# Reading an antibody interface on a TfoX domain

## The target and the starting design

The target is a TfoX domain-containing protein from Bacillota, a small domain rich in helices.

Target sequence: MMGILSDLPNIGEIVEKQLNDVGITTYEQLKECGSKQAWLKVRAIDPSACIHRLYALEGAILGVKKNQLPIETKAELKNFFNAFSK

The binder is an antibody Fv, a heavy chain (H:) paired with a light chain (L:), each numbered straight along its own sequence.

Starting design: VH: EVQLQQSGPGLVKPSQTLSLTCAISGDSISSGYIFWNWIRQSPSRGLEWLGRTLALDFVLNDYAVSVKSRITINPDTSKNQFSLQLNSVTPEDTAVYYCARSRYDESSGSYYWGFDVWGQGTMVTVSS VL: QAVVTQPASVSGSPGQSITISCTGTSSNVDLLRYVSWYQQHPGKAPKLIIYEVSKRPSGISYRFSGSKSGNTASLTISGLQAEDEANYYCSSDLSEISFGGGTKVTVL

Everything here, the structures and the effects on binding alike, is a reasonable guess from a structure prediction model, and nothing has been measured.

The binder sits across two stretches of target helix, K36 to A44 and E76 to F84, and reaches the tail at S85 and K86. The surface is greasy in the middle, with L40, F80 and F84, and ringed by positive charge from K36, K41, R43 and K86. The heavy chain does most of the work. H:Y33, H:F35 and H:L54 gather around target F84, H:F58 covers L40 and K41, and H:L60 meets R43 and A44. Acids answer the bases: H:D57 pairs with K41, H:D62 with R43, and H:E106 with K36. The light chain adds L:R33 and L:Y34 near N79 and N82.

## CDR-H3 and its neighbors

The first variant is H:F58->R + H:Y104->W. In the starting design, H:F58 covers target L40 and K41, while H:Y104 nestles among F80, A83 and F84. This variant is far inferior by the score, so the starting design remains the running best. The model gives no pose it trusts, so there are no new contacts to read. A likely problem is charge, since R58 would bring a positive group toward K41, but the pair alone cannot prove it.

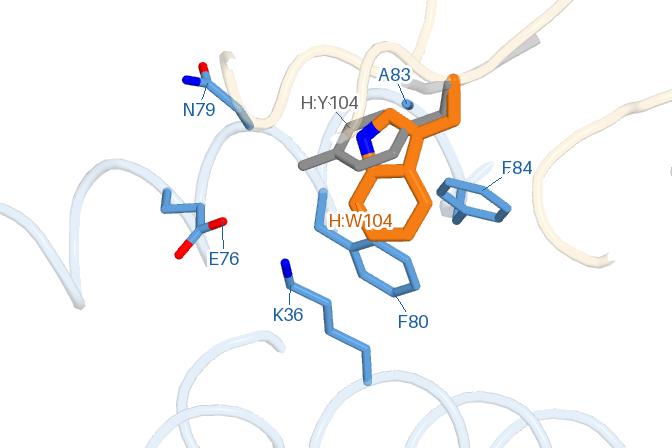
Close-up of H:Y104->W laid onto the earlier design's pose, with the old side chain gray, the new one orange and target residues K36, E76, N79, F80, A83 and F84 blue. Each close-up shows one of several predicted models, with close polar atoms joined by dashes; the text goes by what most predictions agree on, which may be fewer bonds.

Next comes H:R52->I + L:S95->N. H:R52 lies against target K86, and L:S95 only grazes the same lysine. Predicted affinity decreases, and the running best is unchanged. I52 finds no lasting partner on the target, and N95 merely brushes S85 and K86. Nearby, H:L60 swaps A44 for L40, H:Y104 gains a hydrogen bond to E76, and L:I97 reaches K86. The lost contact at H:52 may outweigh these gains, though the two edits are not separated.

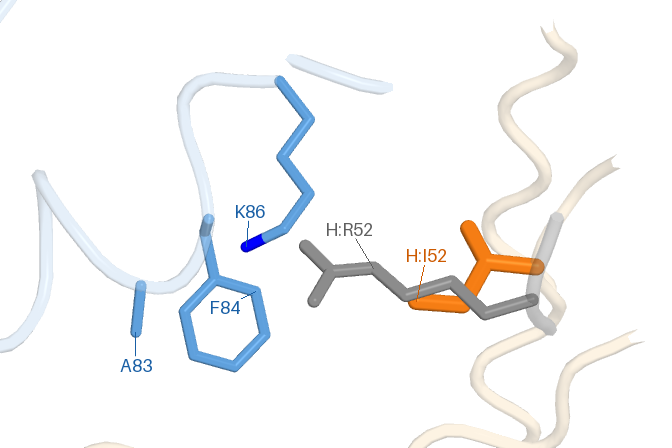
Close-up of H:R52->I with target residues A83, F84 and K86.

Now H:Y104->W stands alone on the starting design, where the tyrosine touches F80, A83 and F84. By the score, this variant is level with the running best, which stays in place. W104 keeps all three contacts and adds N79, while H:Y111 lets go of N79, so the larger ring may simply take over a neighbor's contact. Since this edit is tolerated alone, suspicion in the first variant shifts to H:F58->R, or to the combination.

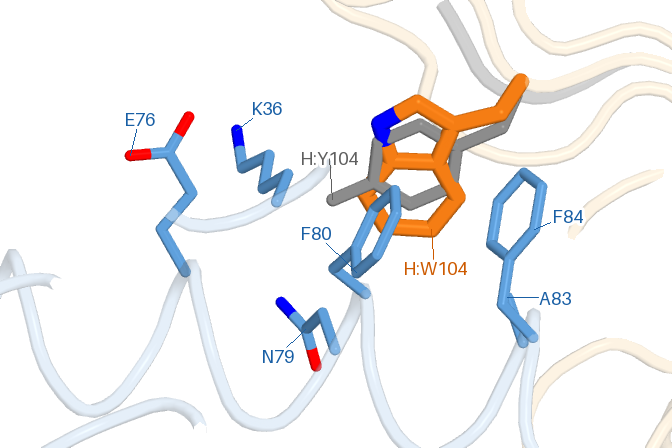
Close-up of H:Y104->W with target residues K36, E76, N79, F80, A83 and F84.

The following variant is H:E106->W + L:Y34->G. H:E106 forms a salt bridge with target K36, although it also sits near the like-charged E76. L:Y34 hydrogen-bonds to N79 and rests on N82. The pair is predicted to destabilize the complex severely, and it is not carried forward. No reliable pose emerges. One edit removes a negative charge facing a lysine and the other removes a whole side chain; either loss could plausibly hurt.

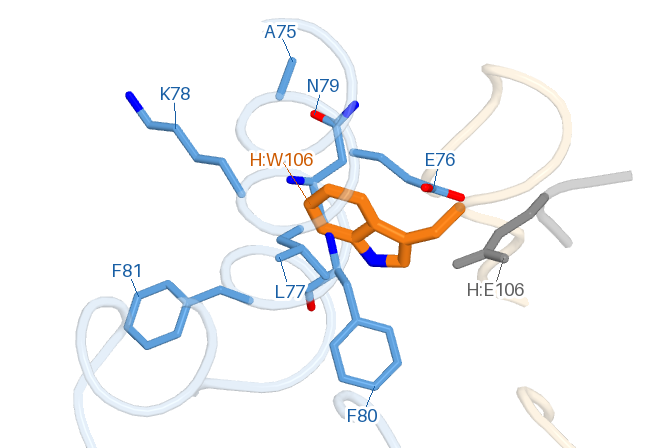
Close-up of H:E106->W laid onto the earlier design's pose, with target residues A75, E76, L77, K78, N79, F80 and F81.

## CDR-H1 and CDR-H2 on the helices

H:Y33->P + H:Y111->A touches two tyrosines. H:Y33 lies against target L40, F80 and F84 and hydrogen-bonds to the backbone of Q37; H:Y111 covers N79. The outcome is a large drop in predicted affinity, and the running best holds. The model cannot place this variant with confidence. Both edits give up an aromatic ring, which probably costs contact area, but their shares remain unknown.

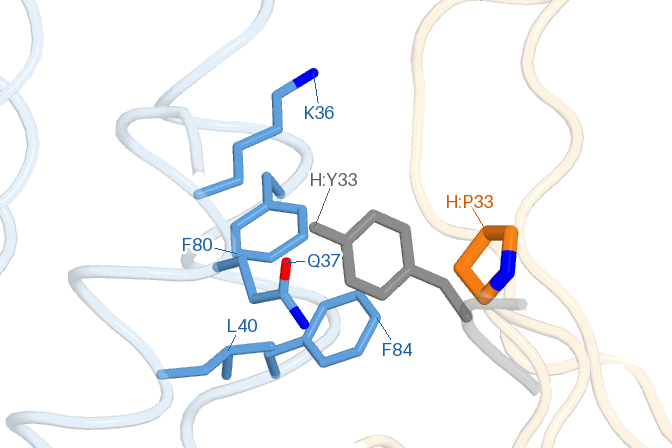
Close-up of H:Y33->P laid onto the earlier design's pose, with target residues K36, Q37, L40, F80 and F84.

H:Y104->G returns to the residue that sits among target F80, A83 and F84, this time by itself. It proves far inferior by the score, and the starting design is still the one to build on. Again there is no dependable pose. Glycine has no side chain to fill the space beside two phenylalanines, which likely explains the fall.

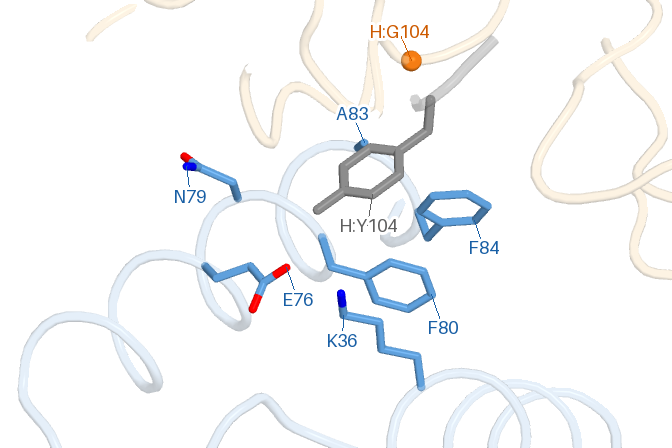
Close-up of H:Y104->G laid onto the earlier design's pose, with target residues K36, E76, N79, F80, A83 and F84.

In CDR-H2, the variant H:F58->M + H:L60->Y changes two greasy neighbors. H:F58 covers target L40 and K41, and H:L60 covers R43 and A44. Together the edits are predicted to destabilize the complex strongly, so neither is kept. The pose is too uncertain to interpret. Tyrosine is much bulkier than leucine and may crowd its site, but this pair cannot say which edit does the harm.

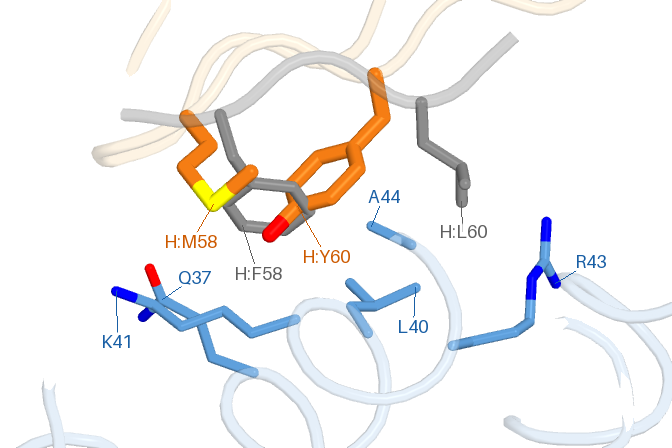
Close-up of H:L60->Y and H:F58->M with target residues Q37, L40, K41, R43 and A44.

H:Y33->I tests position 33 alone, where tyrosine meets L40, F80 and F84 and hydrogen-bonds to the backbone of Q37. Here the variant is inferior by the score, by a plain margin rather than a collapse, and the running best stays. I33 still reaches the same three target residues but loses the hydrogen bond, and H:Y104 drops A83. Isoleucine is greasy but not aromatic, and the missing ring is a likely part of the cost.

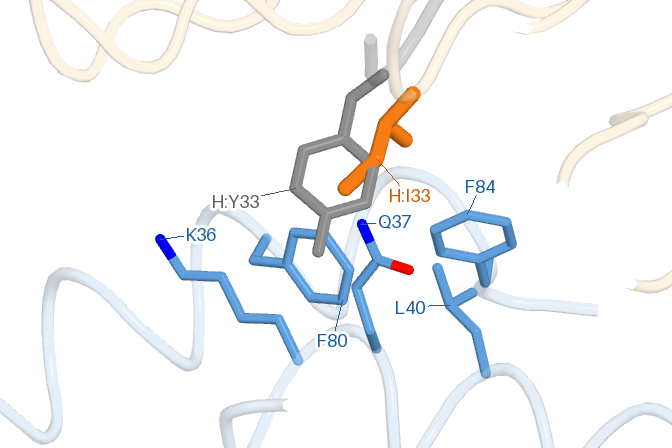
Close-up of H:Y33->I with target residues K36, Q37, L40, F80 and F84.

## CDR-H1, CDR-L1 and CDR-H3 around F84

The variant H:F35->W + L:R33->L pairs a heavy-chain edit with a light-chain one. H:F35 rests on target F84, and L:R33 lies against N82. This variant is far superior by the score and becomes the running best. W35 keeps F84 and gains a hydrogen bond to the backbone of A83, while L33 scarcely reaches N82. Elsewhere, H:R52 hydrogen-bonds to the backbone of S85, H:L54 reaches L40, and H:Y104 bonds to E76. Tryptophan offers both a broad ring and a polar group, which fits the gain, but the light-chain edit may contribute too.

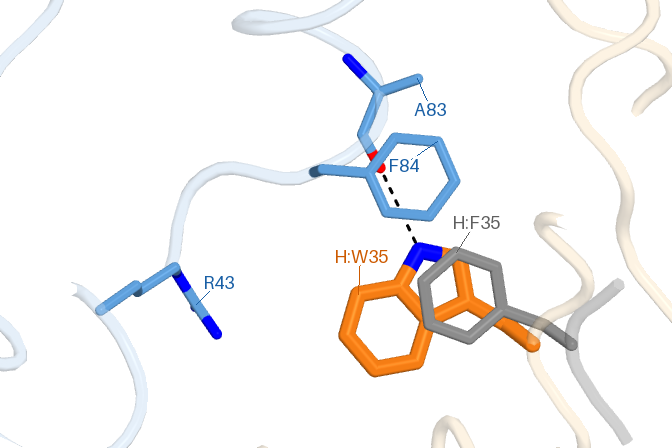
Close-up of H:F35->W with target residues R43, A83 and F84.

On this new background comes H:E106->R + L:E96->Y. H:E106 pairs with target K36, close to E76, and L:E96 makes only slight contact with K86. Predicted affinity decreases greatly, and the running best does not move. No trustworthy pose is available. Arginine would set like charge against K36, a plausible fault, though the light-chain edit is not ruled out.

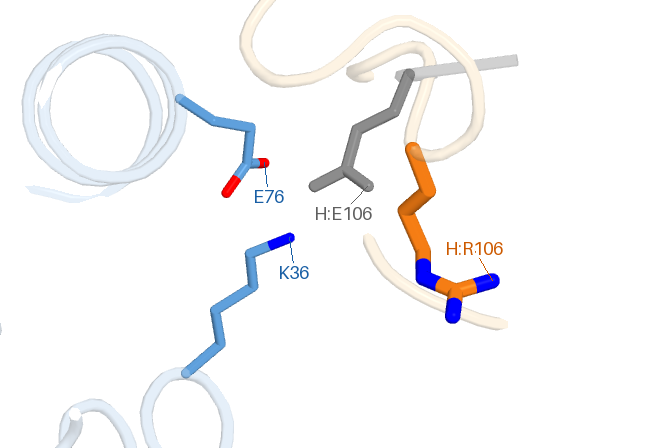
Close-up of H:E106->R laid onto the earlier design's pose, with target residues K36 and E76.

H:Y104->W now gets a second hearing, on the background with W35 and L33. The tyrosine here touches N79, F80, A83 and F84, and hydrogen-bonds to E76 and to the backbone of E76 and F80. This time the variant is superior by the score and becomes the running best. W104 gives up those hydrogen bonds and A83, but covers E76, N79, F80 and F84. Meanwhile H:Y33 gains K36 and bonds to the Q37 backbone, and L:Y34 bonds to N82. The larger aromatic surface may help, yet the same edit was neutral on the starting design, so its value depends on its surroundings.

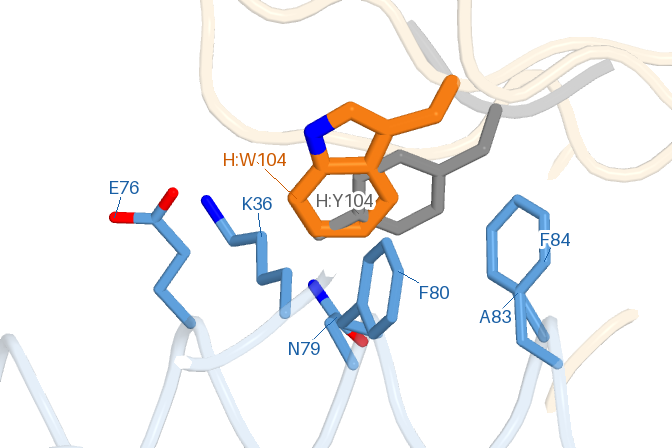
Close-up of H:Y104->W with target residues K36, E76, N79, F80, A83 and F84.

H:Y33->F + H:W35->F trims both CDR-H1 aromatics. H:Y33 touches K36, Q37, L40, F80 and F84 and bonds to the Q37 backbone; H:W35 rests on F84 and bonds to the A83 backbone. The pair is predicted to destabilize the complex, and the running best is retained. F33 keeps every packing contact and F35 keeps F84, but both hydrogen bonds vanish, as does the contact between H:L54 and L40. Phenylalanine lacks tryptophan's polar group, so the loss at H:35 is a reasonable suspect.

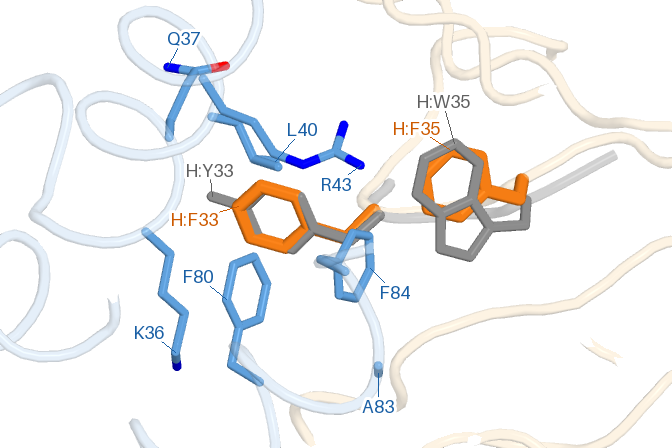
Close-up of H:Y33->F and H:W35->F with target residues K36, Q37, L40, R43, F80, A83 and F84.

## CDR-H2 and the light-chain side

H:D57->E lengthens the acid that pairs with target K41. The score shows no real change, and the running best stays as it is. E57 keeps the salt bridge and also lies against K41. The negative charge survives the swap, which probably explains the even result.

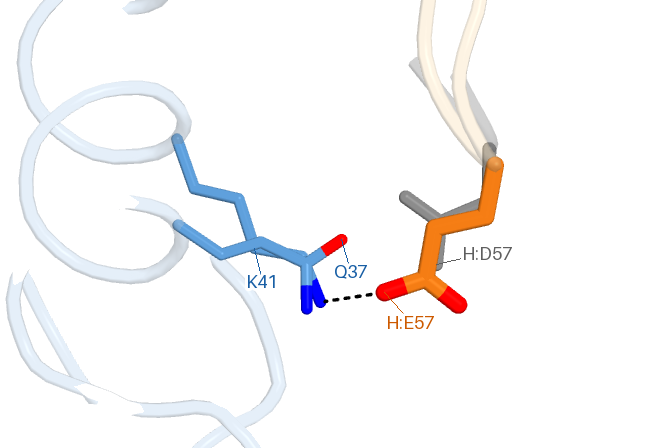
Close-up of H:D57->E with target residues Q37 and K41.

H:Y33->F + L:L33->R comes next. H:Y33 has its wide set of contacts, from K36 to F84, plus the bond to the Q37 backbone, while L:L33 has no steady hold on the target. This variant is far inferior by the score and is set aside. There is no credible pose, and the contacts do not explain why: the starting design carries arginine at L:33 and still has a readable interface.

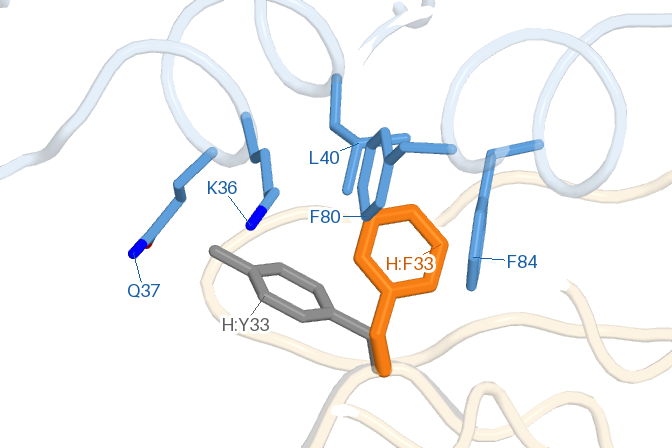
Close-up of H:Y33->F laid onto the earlier design's pose, with target residues K36, Q37, L40, F80 and F84.

L:Y34->R replaces a tyrosine that hydrogen-bonds to N79 and N82 and rests on N82. A severe loss of predicted affinity follows, leaving the running best untouched. The model settles on no firm pose. Arginine can form hydrogen bonds but has no aromatic ring, so the missing ring is one likely reason.

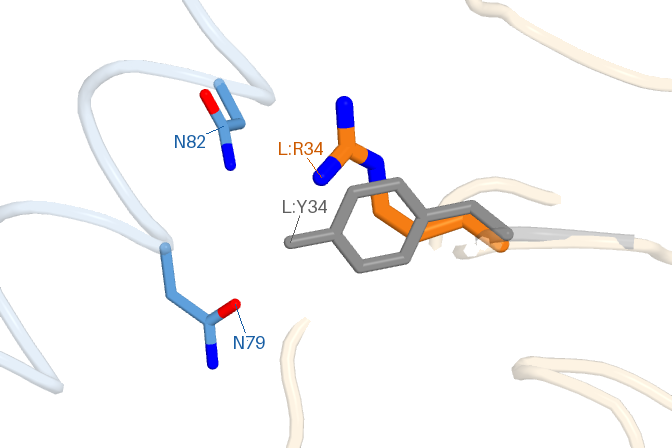
Close-up of L:Y34->R laid onto the earlier design's pose, with target residues N79 and N82.

H:F58->M + L:L94->A edits both chains. H:F58 covers Q37, L40 and K41, and L:L94 lies against N82. Predicted affinity holds about level, and the running best is not replaced. M58 keeps L40 and K41, while A94 hydrogen-bonds to K86 through its own backbone. Methionine is still nonpolar, which suits L40 and may be why it is tolerated.

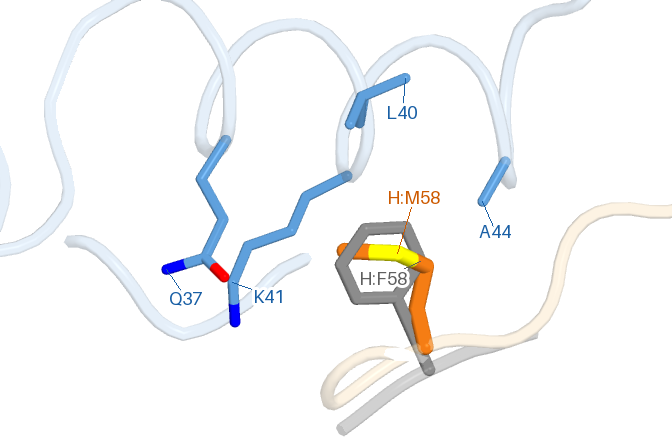
Close-up of H:F58->M with target residues Q37, L40, K41 and A44.

With H:F58->Q + H:E106->D, position 58 turns polar and the acid at 106 gets shorter. H:F58 touches Q37, L40 and K41, and H:E106 pairs with K36. The variant is predicted to destabilize the complex by a wide margin, and the running best remains. Q58 reaches only A44. D106 keeps the salt bridge but now lies near E76. H:R52 gains a bond to the A83 backbone, and L:L94 loses N82. Polar glutamine is a poor match for L40, a likely but unisolated cause.

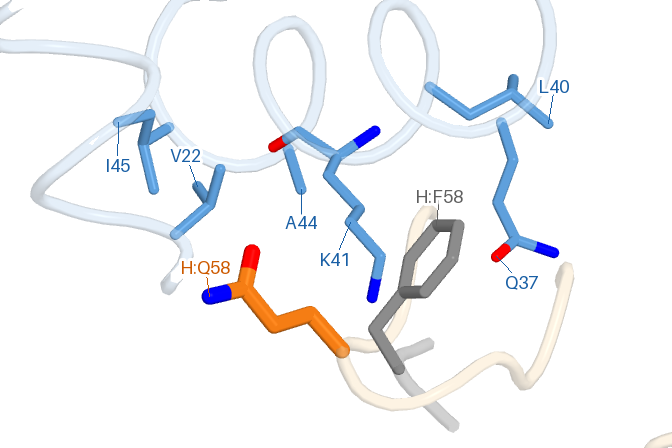
Close-up of H:F58->Q with target residues V22, Q37, L40, K41, A44 and I45.

## CDR-H1 and CDR-H3 once more

H:Y33->F + H:Y112->I joins a contact residue to one without steady target contact. H:Y33 touches K36, Q37, L40, F80 and F84 and bonds to the Q37 backbone. The variant is superior by the score and becomes the running best. F33 keeps all the packing but not the hydrogen bond, and I112 still touches nothing steadily. H:Y111 gains a backbone hydrogen bond to N79, whereas H:L54 loses L40, H:E106 loses K36 and L:Y34 loses its bond to N79. The contacts do not account for the gain, and credit cannot be divided between the edits.

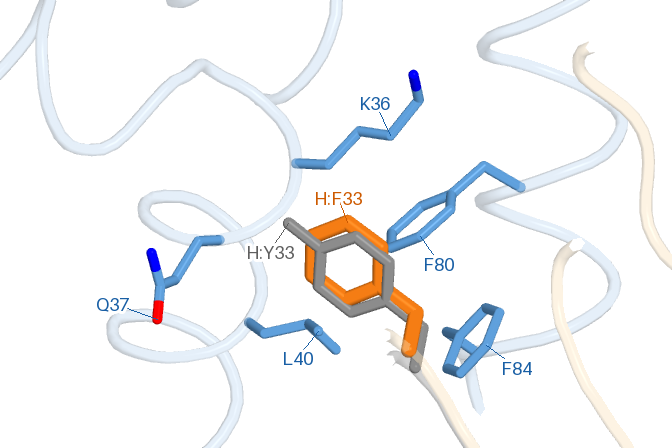
Close-up of H:Y33->F with target residues K36, Q37, L40, F80 and F84.

## The final design

That variant is the overall best, far superior to the starting design by the score. It carries H:Y33->F, H:F35->W, H:Y104->W, H:Y112->I and L:R33->L.

Final design: VH: EVQLQQSGPGLVKPSQTLSLTCAISGDSISSGFIWWNWIRQSPSRGLEWLGRTLALDFVLNDYAVSVKSRITINPDTSKNQFSLQLNSVTPEDTAVYYCARSRWDESSGSYIWGFDVWGQGTMVTVSS VL: QAVVTQPASVSGSPGQSITISCTGTSSNVDLLLYVSWYQQHPGKAPKLIIYEVSKRPSGISYRFSGSKSGNTASLTISGLQAEDEANYYCSSDLSEISFGGGTKVTVL

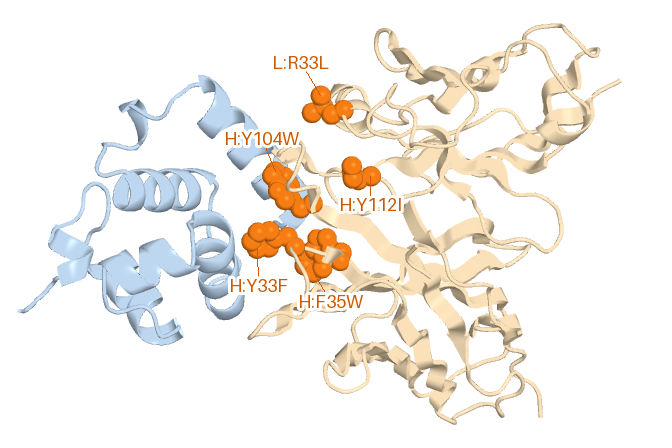
The whole final complex, target pale blue and binder pale orange, with the side chains that differ from the start as orange spheres.

## What this target wants from a binder

The predictions favor a heavy chain that lays aromatic side chains over L40, F80 and F84. At H:33 they favor a ring: phenylalanine appears in the best design, while isoleucine alone does worse. At H:35 tryptophan looks best, with its bond to the A83 backbone, though it was never tested alone. H:104 needs bulk: glycine fails badly, and tryptophan ranges from neutral to helpful depending on background.

H:58 seems to want a nonpolar side chain against L40 and K41. Methionine can pass, while the variants with arginine or glutamine do far worse, always alongside another edit. Leucine at H:60 is the safer choice, as tyrosine was tried only in a failing pair.

Around the rim, an acid at H:57 suits K41, and aspartate and glutamate serve equally. H:106 is less clear: every replacement came in a poor pair, yet the best design no longer shows its salt bridge to K36. On the light chain, tyrosine at L:34 is worth keeping beside N79 and N82.

What to avoid, then, is losing the rings at the center, placing polar groups against L40, and adding positive charge near K36 or K41. These remain predictions, to be tested before they are trusted.